A proline in a loop of the target, flanked in the starting model by a nanobody's tyrosine, tryptophan and leucine, was the landmark of this site on a DUF306 domain-containing protein from Actinomycetes. Around it lay charged side chains and hydrophobic strand residues. All structures and binding effects described here were computed, and none was measured at the bench.

The target, possibly one domain of the full protein: MSTPARTDVVGRWLPEGGPPRAFLELRDNGDLAGHDGCNRFGGQQWSLDGKKVVTSGARVSTLMACPDVDTWLGQATTFVWDDGHLRAVGPDGTDLGVLLTDPD

The starting nanobody: QVQLQESGGGLVQPGGSLRLSCAASGFTFSRRFMYWVRQAPEKGLEWVSTIRYDGSRQYYKDSVKGRFTVSRDNAKNTLYLQMNSLKPEDAAQYYCATQRSDPPGYLYRGQGTQVTVSS

Folding the sequences together gives this model.
């Protein structure tokens, strides 16, 4: 399994399956931002350590309630490169879901 | 200009079937995740189904699994939803949707097509 270059990781990533509004954006300037299907989040930085996209800084998020939306993306703290996909991992090491590149 | 136009809704009895279509234009359809969402009166927009841009994977809300099938024909820029074993709880305005690229986190959707389920 090859280690990704930074340029492979920069961009917008969509959760496999949804929710429809959700995305993760890894910006070239090191900023991390997104939307978990209910709330926008940001205020964090990212860096690439081998296959791991490591996040740092305090997450800032809107605080809307969406009882019917699975907002798992908002819980992720690490993203692991897996052959062109990112696997979202929570703070306890739980696999949360898969992100696919947005080809647009 | 992104355009999405849904069709195929109607009135059916419980247990009946409908096939919805969505004609897409103004964007590269074959590169976009597409979604079906629905809205019942006085309720919020509810996710129903997702299909990957190449059609290789489909995802469903639990309450429709086994009854609904999403598909796409990228040569025709058309999204489909086959709805079988319809229940009164499925009655809603159905929309096809895709995420906006700029700004992200918002949806393009069409005008919708009404599905009514009554005896």
């Amino acid at each position: 399994m090859s280690t990704p270059a930074r340029t492979d990781v920069v961009g917008r990533w969509l959760p496999e399956g949804g929710p429809p509004r959700a995305f993760l954006e890894l910006r070239d300037n090191g900023d991390l931002a997104g939307h978990d299907g209910c709330n926008r989040f940001g205020g964090q930085q990212w860096s690439l350590d081998g296959k791991k996209v490591v996040t740092s800084g305090a997450r800032v998020s809107t605080l809307m309630a969406c009882p019917d939306v699975d907002t798992w993306l908002g819980q992720a703290t690490t993203f692991v490169w897996d052959d062109g996909h990112l696997r979202a991992v929570g703070p306890d090491g739980t696999d949360l879901g898969v992100l696919l590149t947005d080809p647009d | 200009q992104v355009q999405l136009q849904e069709s195929g809704g109607g009135l059916v009895q419980p247990g009946g079937s409908l096939r919805l279509s969505c004609a897409a234009s103004g964007f590269t359809f074959s590169r976009r995740f597409m979604y079906w969402v629905r809205q019942a009166p006085e309720k919020g927009l509810e996710w129903v189904s997702t299909i990957r841009y190449d059609g290789s994977r489909q995802y469903y809300k639990d309450s429709v699994k086994g009854r609904f099938t999403v598909s796409r024909d990228n040569a025709k820029n058309t999204l489909y939803l086959q709805m079988n074993s319809l229940k009164p709880e499925d009655a809603a305005q159905y929309y096809c949707a895709t995420q906006r690229s700029d700004p992200p986190g918002y949806l393009y959707r069409g005008q919708g097509t009404q599905v009514t389920v009554s005896s």

Residues were numbered sequentially along each chain, without an antibody scheme. Each variant was compared with its parent, the best design up to that point.

The first swap, L107→W, enlarged a CDR3 leucine that rested against the landmark proline, target P20, and its neighbour R21. It was predicted to diminish binding. The variant could not be placed reliably on the target, perhaps because the indole was too bulky for the space beside that loop.

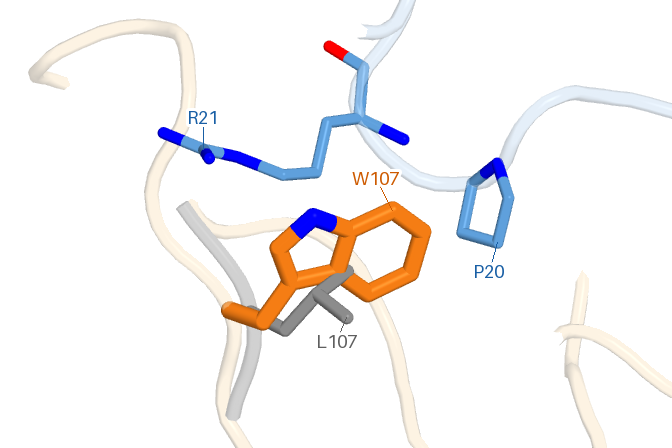
L107→W overlaid on the parent's pose, with the old side chain in gray, the new one in orange, and target P20 and R21 in blue. Here and below, any dashes link polar atoms that lie close in one sampled model; the discussion ignores those that don't recur across predictions.

Also in CDR3, P104→Y replaced a proline that lay against target R12 and F23 and hydrogen-bonded through its backbone to R40. The result was a predicted loss. No trustworthy complex emerged, but the compact ring may have both fitted this surface and held the backbone in position.

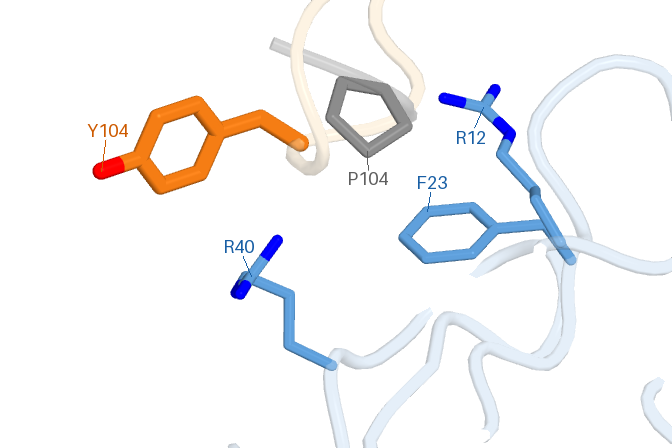
P104→Y beside target R12, F23 and R40.

G105→T added a branched side chain to the next CDR3 residue, whose backbone hydrogen-bonded to target R21. This was expected to reduce affinity, and the binding mode became uncertain. Glycine tolerates tight spaces and unusual backbone angles, either of which could have mattered here.

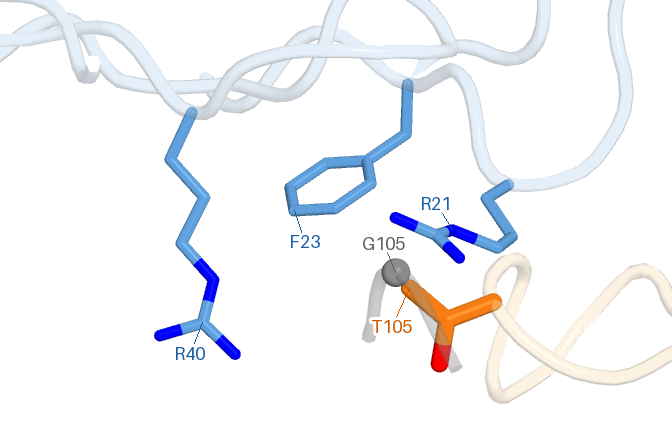
G105→T near target R21, F23 and R40.

The binder's P103, a CDR3 residue with no persistent target contact, was changed by P103→L. The swap was predicted to boost binding and was carried forward. Leucine made no lasting contact either, although binder Q99 gained a hydrogen bond to the backbone of target R21. Removing proline's constraint may have let the loop settle more favorably.

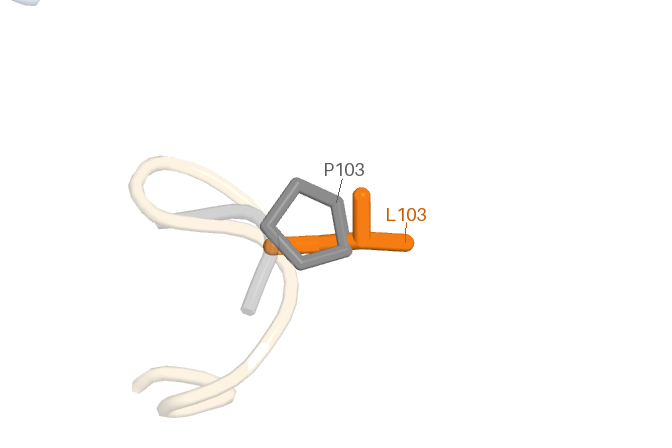
P103→L in the binder, with no target residue close enough to be drawn.

In CDR1, R32→I put a hydrocarbon in place of an arginine that formed a salt bridge with target D104. A large predicted loss followed, with no dependable model of the complex. Isoleucine cannot pair with a carboxylate, so the missing charge was a likely cause.

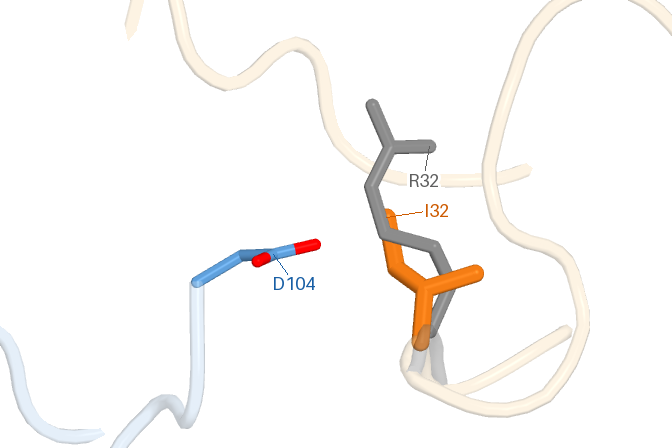
R32→I overlaid on the parent's pose, beside target D104.

One variant combined Y53→P in CDR2 with Y106→E in CDR3, where the tyrosines had leaned on target P103 and R40, respectively. Together the swaps were expected to enhance affinity, and both entered the parent. Binder E106 formed salt bridges with target R21 and R40, while P53 only grazed target P103. Binder F33 also reached that target proline, and framework W47 met target G18. An acid between arginines offered a plausible explanation, but neither swap was tested alone.

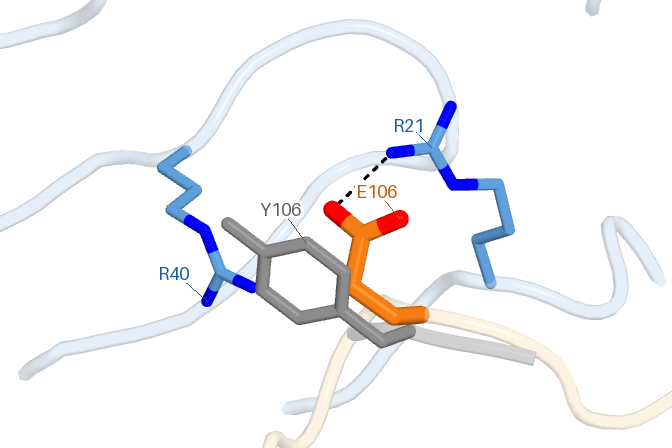
Y106→E with target R21 and R40.

Y35→I and G105→H altered the CDR1 tyrosine against target P20 and the glycine bonded to target R21. The pair was predicted to diminish binding sharply and yielded no reliable pose. Loss of the aromatic ring, crowding of CDR3, or both could have been responsible.

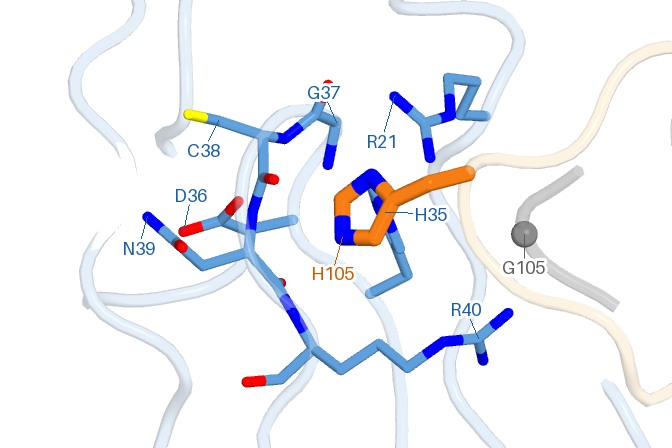
G105→H overlaid on the parent's pose, among target residues including R21, H35 and R40.

P53→L revisited the CDR2 position that now just brushed target P103. It brought a predicted loss, so proline stayed. Leucine made equally faint contact, and binder F33 lost its contact with target P103, though binder Q99 gained one with target P20. Proline may have served more to shape CDR2 than to cover the target.

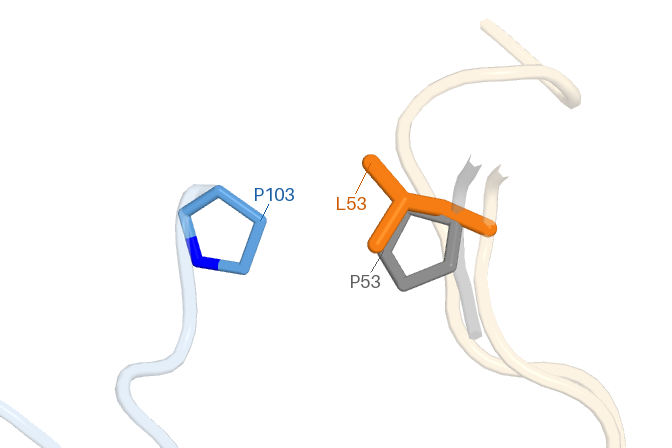
P53→L next to target P103.

The residues facing target P20 and R21 were varied again with Y35→P and G105→N. This combination was expected to reduce affinity greatly, and its placement on the target was unresolved. Proline might have disturbed the binder's backbone as well as removing the aromatic contact, but its effect could not be separated from asparagine's.

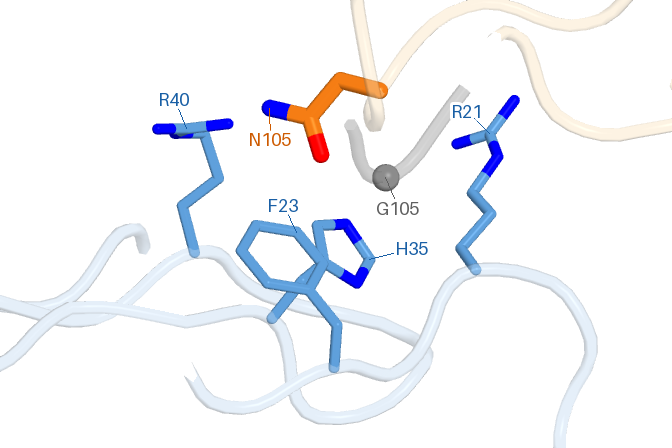
G105→N near target R21, F23, H35 and R40.

In CDR2, R52→N replaced an arginine touching target L100, and Y59→W enlarged a ring lying over target E16 and G17. The outcome was a predicted gain, and both swaps were kept. W59 covered the same target residues and extended to L100, whereas N52 had no regular contact and binder W47 no longer met target G18. The indole may have been a better partner for the leucine than arginine had been, although the credit belonged to the pair.

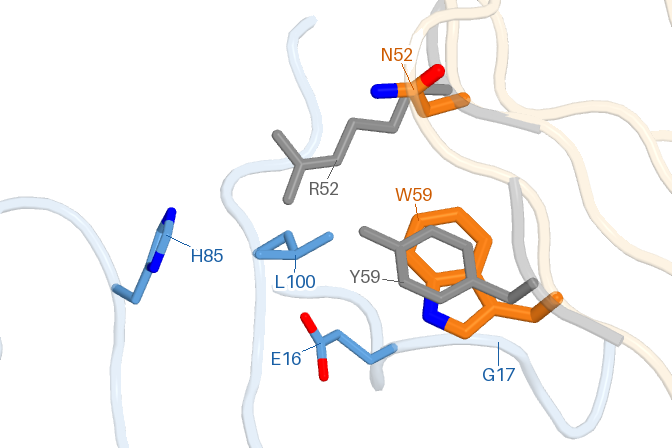
Y59→W and R52→N with target E16, G17, H85 and L100.

R32→K exchanged one base for another at the salt bridge with target D104. It was predicted to boost binding and became part of the parent. Lysine preserved both the packing and the bridge, and binder S101 gained a hydrogen bond to the same aspartate. Taken with the isoleucine variant, this suggested that the position needed positive charge, and that a smaller charged group left room for the serine.

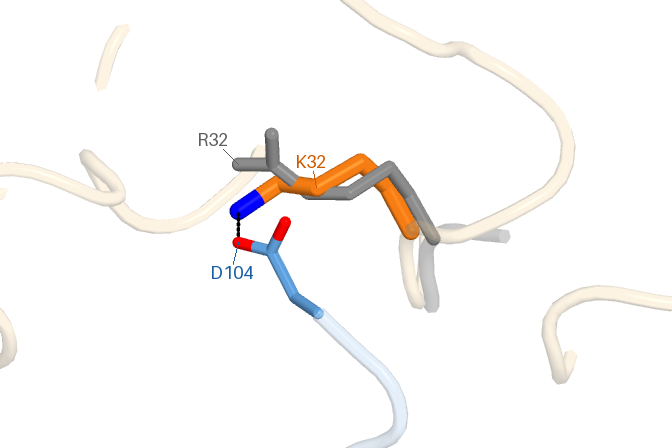
R32→K facing target D104.

R57→Q removed the charge from a CDR2 arginine paired with target E16. Predicted binding was essentially unchanged, and the parent retained arginine. Glutamine only skimmed target E16 and L100, so this salt bridge apparently contributed little, possibly because its attraction barely repaid the cost of shedding water.

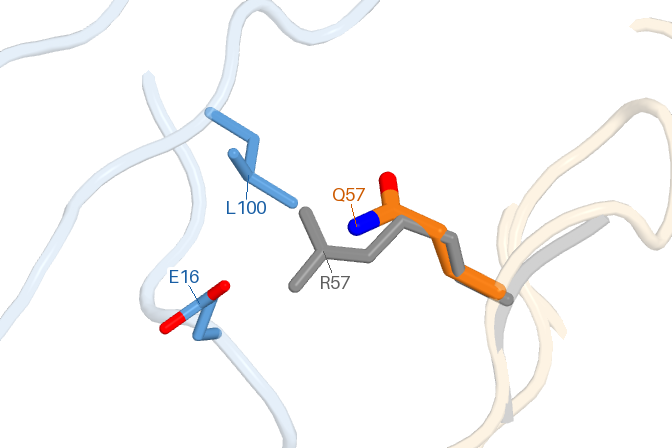
R57→Q near target E16 and L100.

P104→W and G105→E changed adjacent CDR3 residues, the proline contacting target R12, F23 and R40 and the glycine bonded to target R21. The predicted loss was large, and no convincing pose was found. This agreed with the single swaps at both positions and suggested that nearby target arginines did not by themselves make this segment suitable for an acid and a bulky ring.

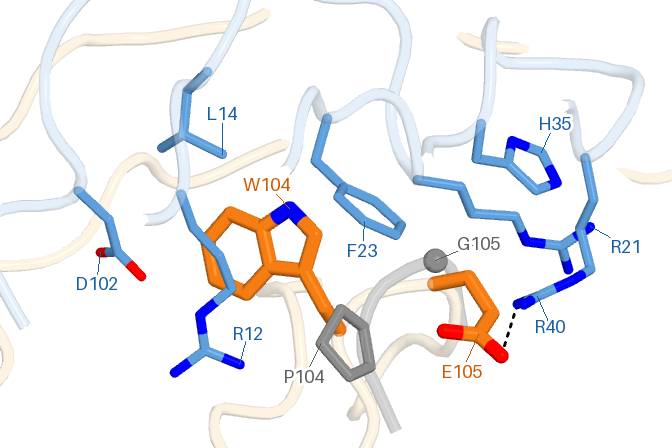
P104→W and G105→E among target residues including R12, R21, F23 and R40.

Y35→F took the hydroxyl off the ring against target P20, while S101→G removed the CDR3 side chain at the hydrogen bond to target D104. The two were expected to reduce affinity markedly. F35 still met P20, but G101 lost the bond and made only glancing contact with target R12. Binder Q99 picked up target P20, while binder T50 lost its packing and hydrogen bond with target G17. Either hydroxyl could have helped organize the interface, and glycine may also have loosened CDR3.

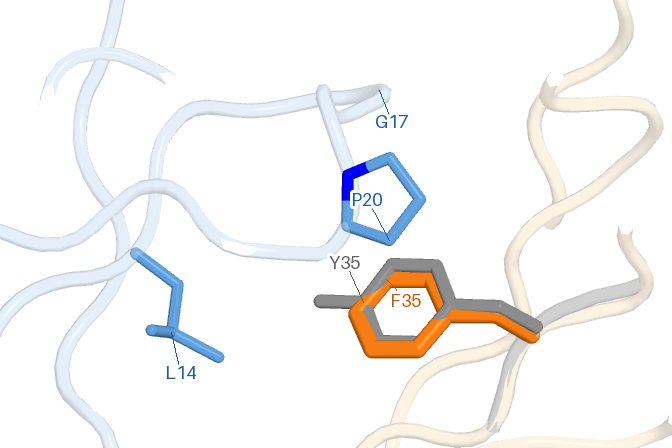
Y35→F with target L14, G17 and P20.

T50→A shortened the CDR2 threonine that touched target G17 and bonded to its backbone, and it came with G105→Q at the contact with target R21. This variant was predicted to diminish binding substantially. A50 kept the packing without the hydrogen bond. Q105 held its backbone bond and reached target H35, but binder Q99 lost its bond to R21, binder S101 traded target D104 for R12, and binder P53 left target P103. The pattern suggested a shifted interface, to which either swap could have contributed.

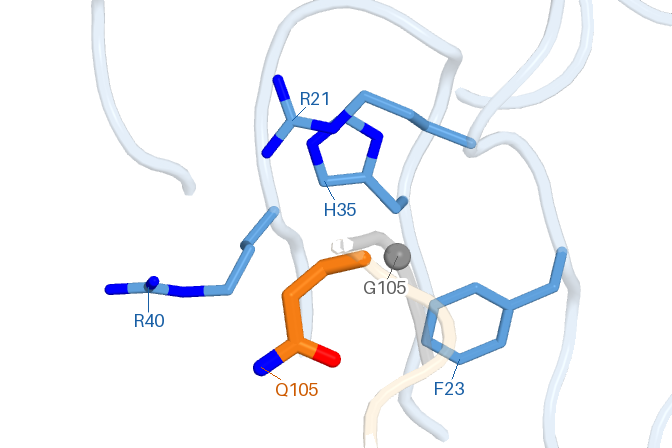
G105→Q beside target R21, F23, H35 and R40.

Y35→L, made alone, replaced the aromatic ring against target P20 with an aliphatic side chain. It gave a large predicted loss. Leucine still touched P20, now joined by binder V37, and binder W59 gained a hydrogen bond to target E16. Yet binder T50 lost its hold on target G17, as in the phenylalanine variant. Tyrosine therefore seemed to support the neighbouring contacts in a way that hydrophobic packing alone did not.

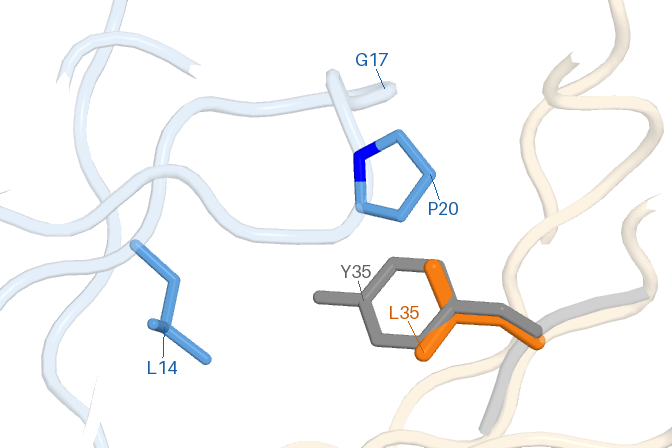
Y35→L with target L14, G17 and P20.

G105→Y and L107→F introduced rings at the glycine bonded to target R21 and the leucine against target P20 and R21. They were expected to reduce affinity severely, and no reliable complex resulted. Crowding was a reasonable guess, since larger residues had already been disfavored at each position separately.

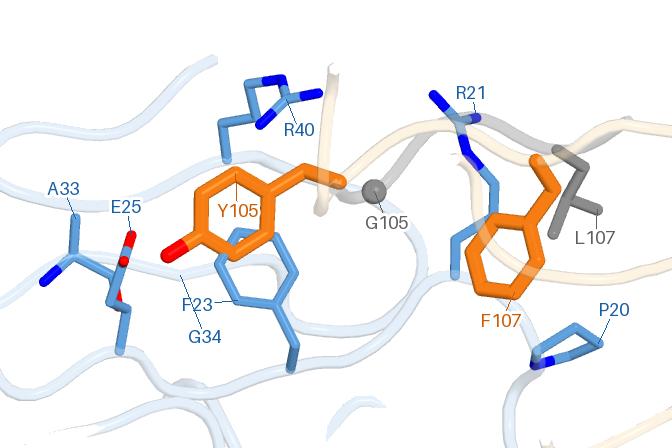
G105→Y and L107→F overlaid on the parent's pose, near target residues including P20, R21, F23 and R40.

The best design carried R32→K, R52→N, Y53→P, Y59→W, P103→L and Y106→E. It showed a large predicted gain over the start, and its interface was modelled with confidence.

Its sequence: QVQLQESGGGLVQPGGSLRLSCAASGFTFSRKFMYWVRQAPEKGLEWVSTINPDGSRQWYKDSVKGRFTVSRDNAKNTLYLQMNSLKPEDAAQYYCATQRSDLPGELYRGQGTQVTVSS

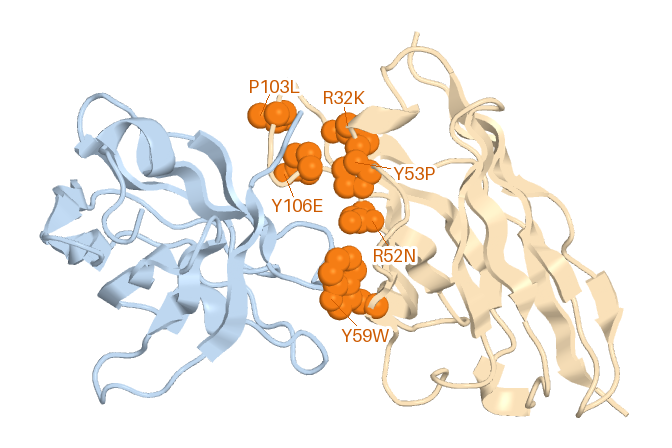
The whole final complex, with the target in pale blue, the binder in pale orange and the side chains that differ from the start as orange spheres.

Overall, the predictions favored a binder that fitted closely around the target loop from G17 to A22. Binder Y35, W47 and L107 surrounded target P20, while binder T50 and Q99 hydrogen-bonded to the loop's backbone. Tyrosine was preferred at binder position 35, although only leucine was tested against it in isolation. In CDR3, the models favored compact P104 against target R12 and F23, glycine at 105 and leucine at 107. Every variant that enlarged one of these three brought a predicted loss.

Charge mattered unevenly. The predictions favored a base at binder position 32, lysine over arginine, to meet target D104 alongside binder S101, but were indifferent to the bridge from binder R57 to target E16. An acid at binder 106 between target R21 and R40, and a tryptophan at binder 59 reaching target L100, were each favored as part of a pair, with P53 and N52 respectively. Binder P53 and L103 were preferred despite little or no direct contact, probably for loop shape. The changes to avoid, on this computed evidence, were removing the charge at 32, replacing the tyrosine at 35 and adding bulk where CDR3 lay close to the target.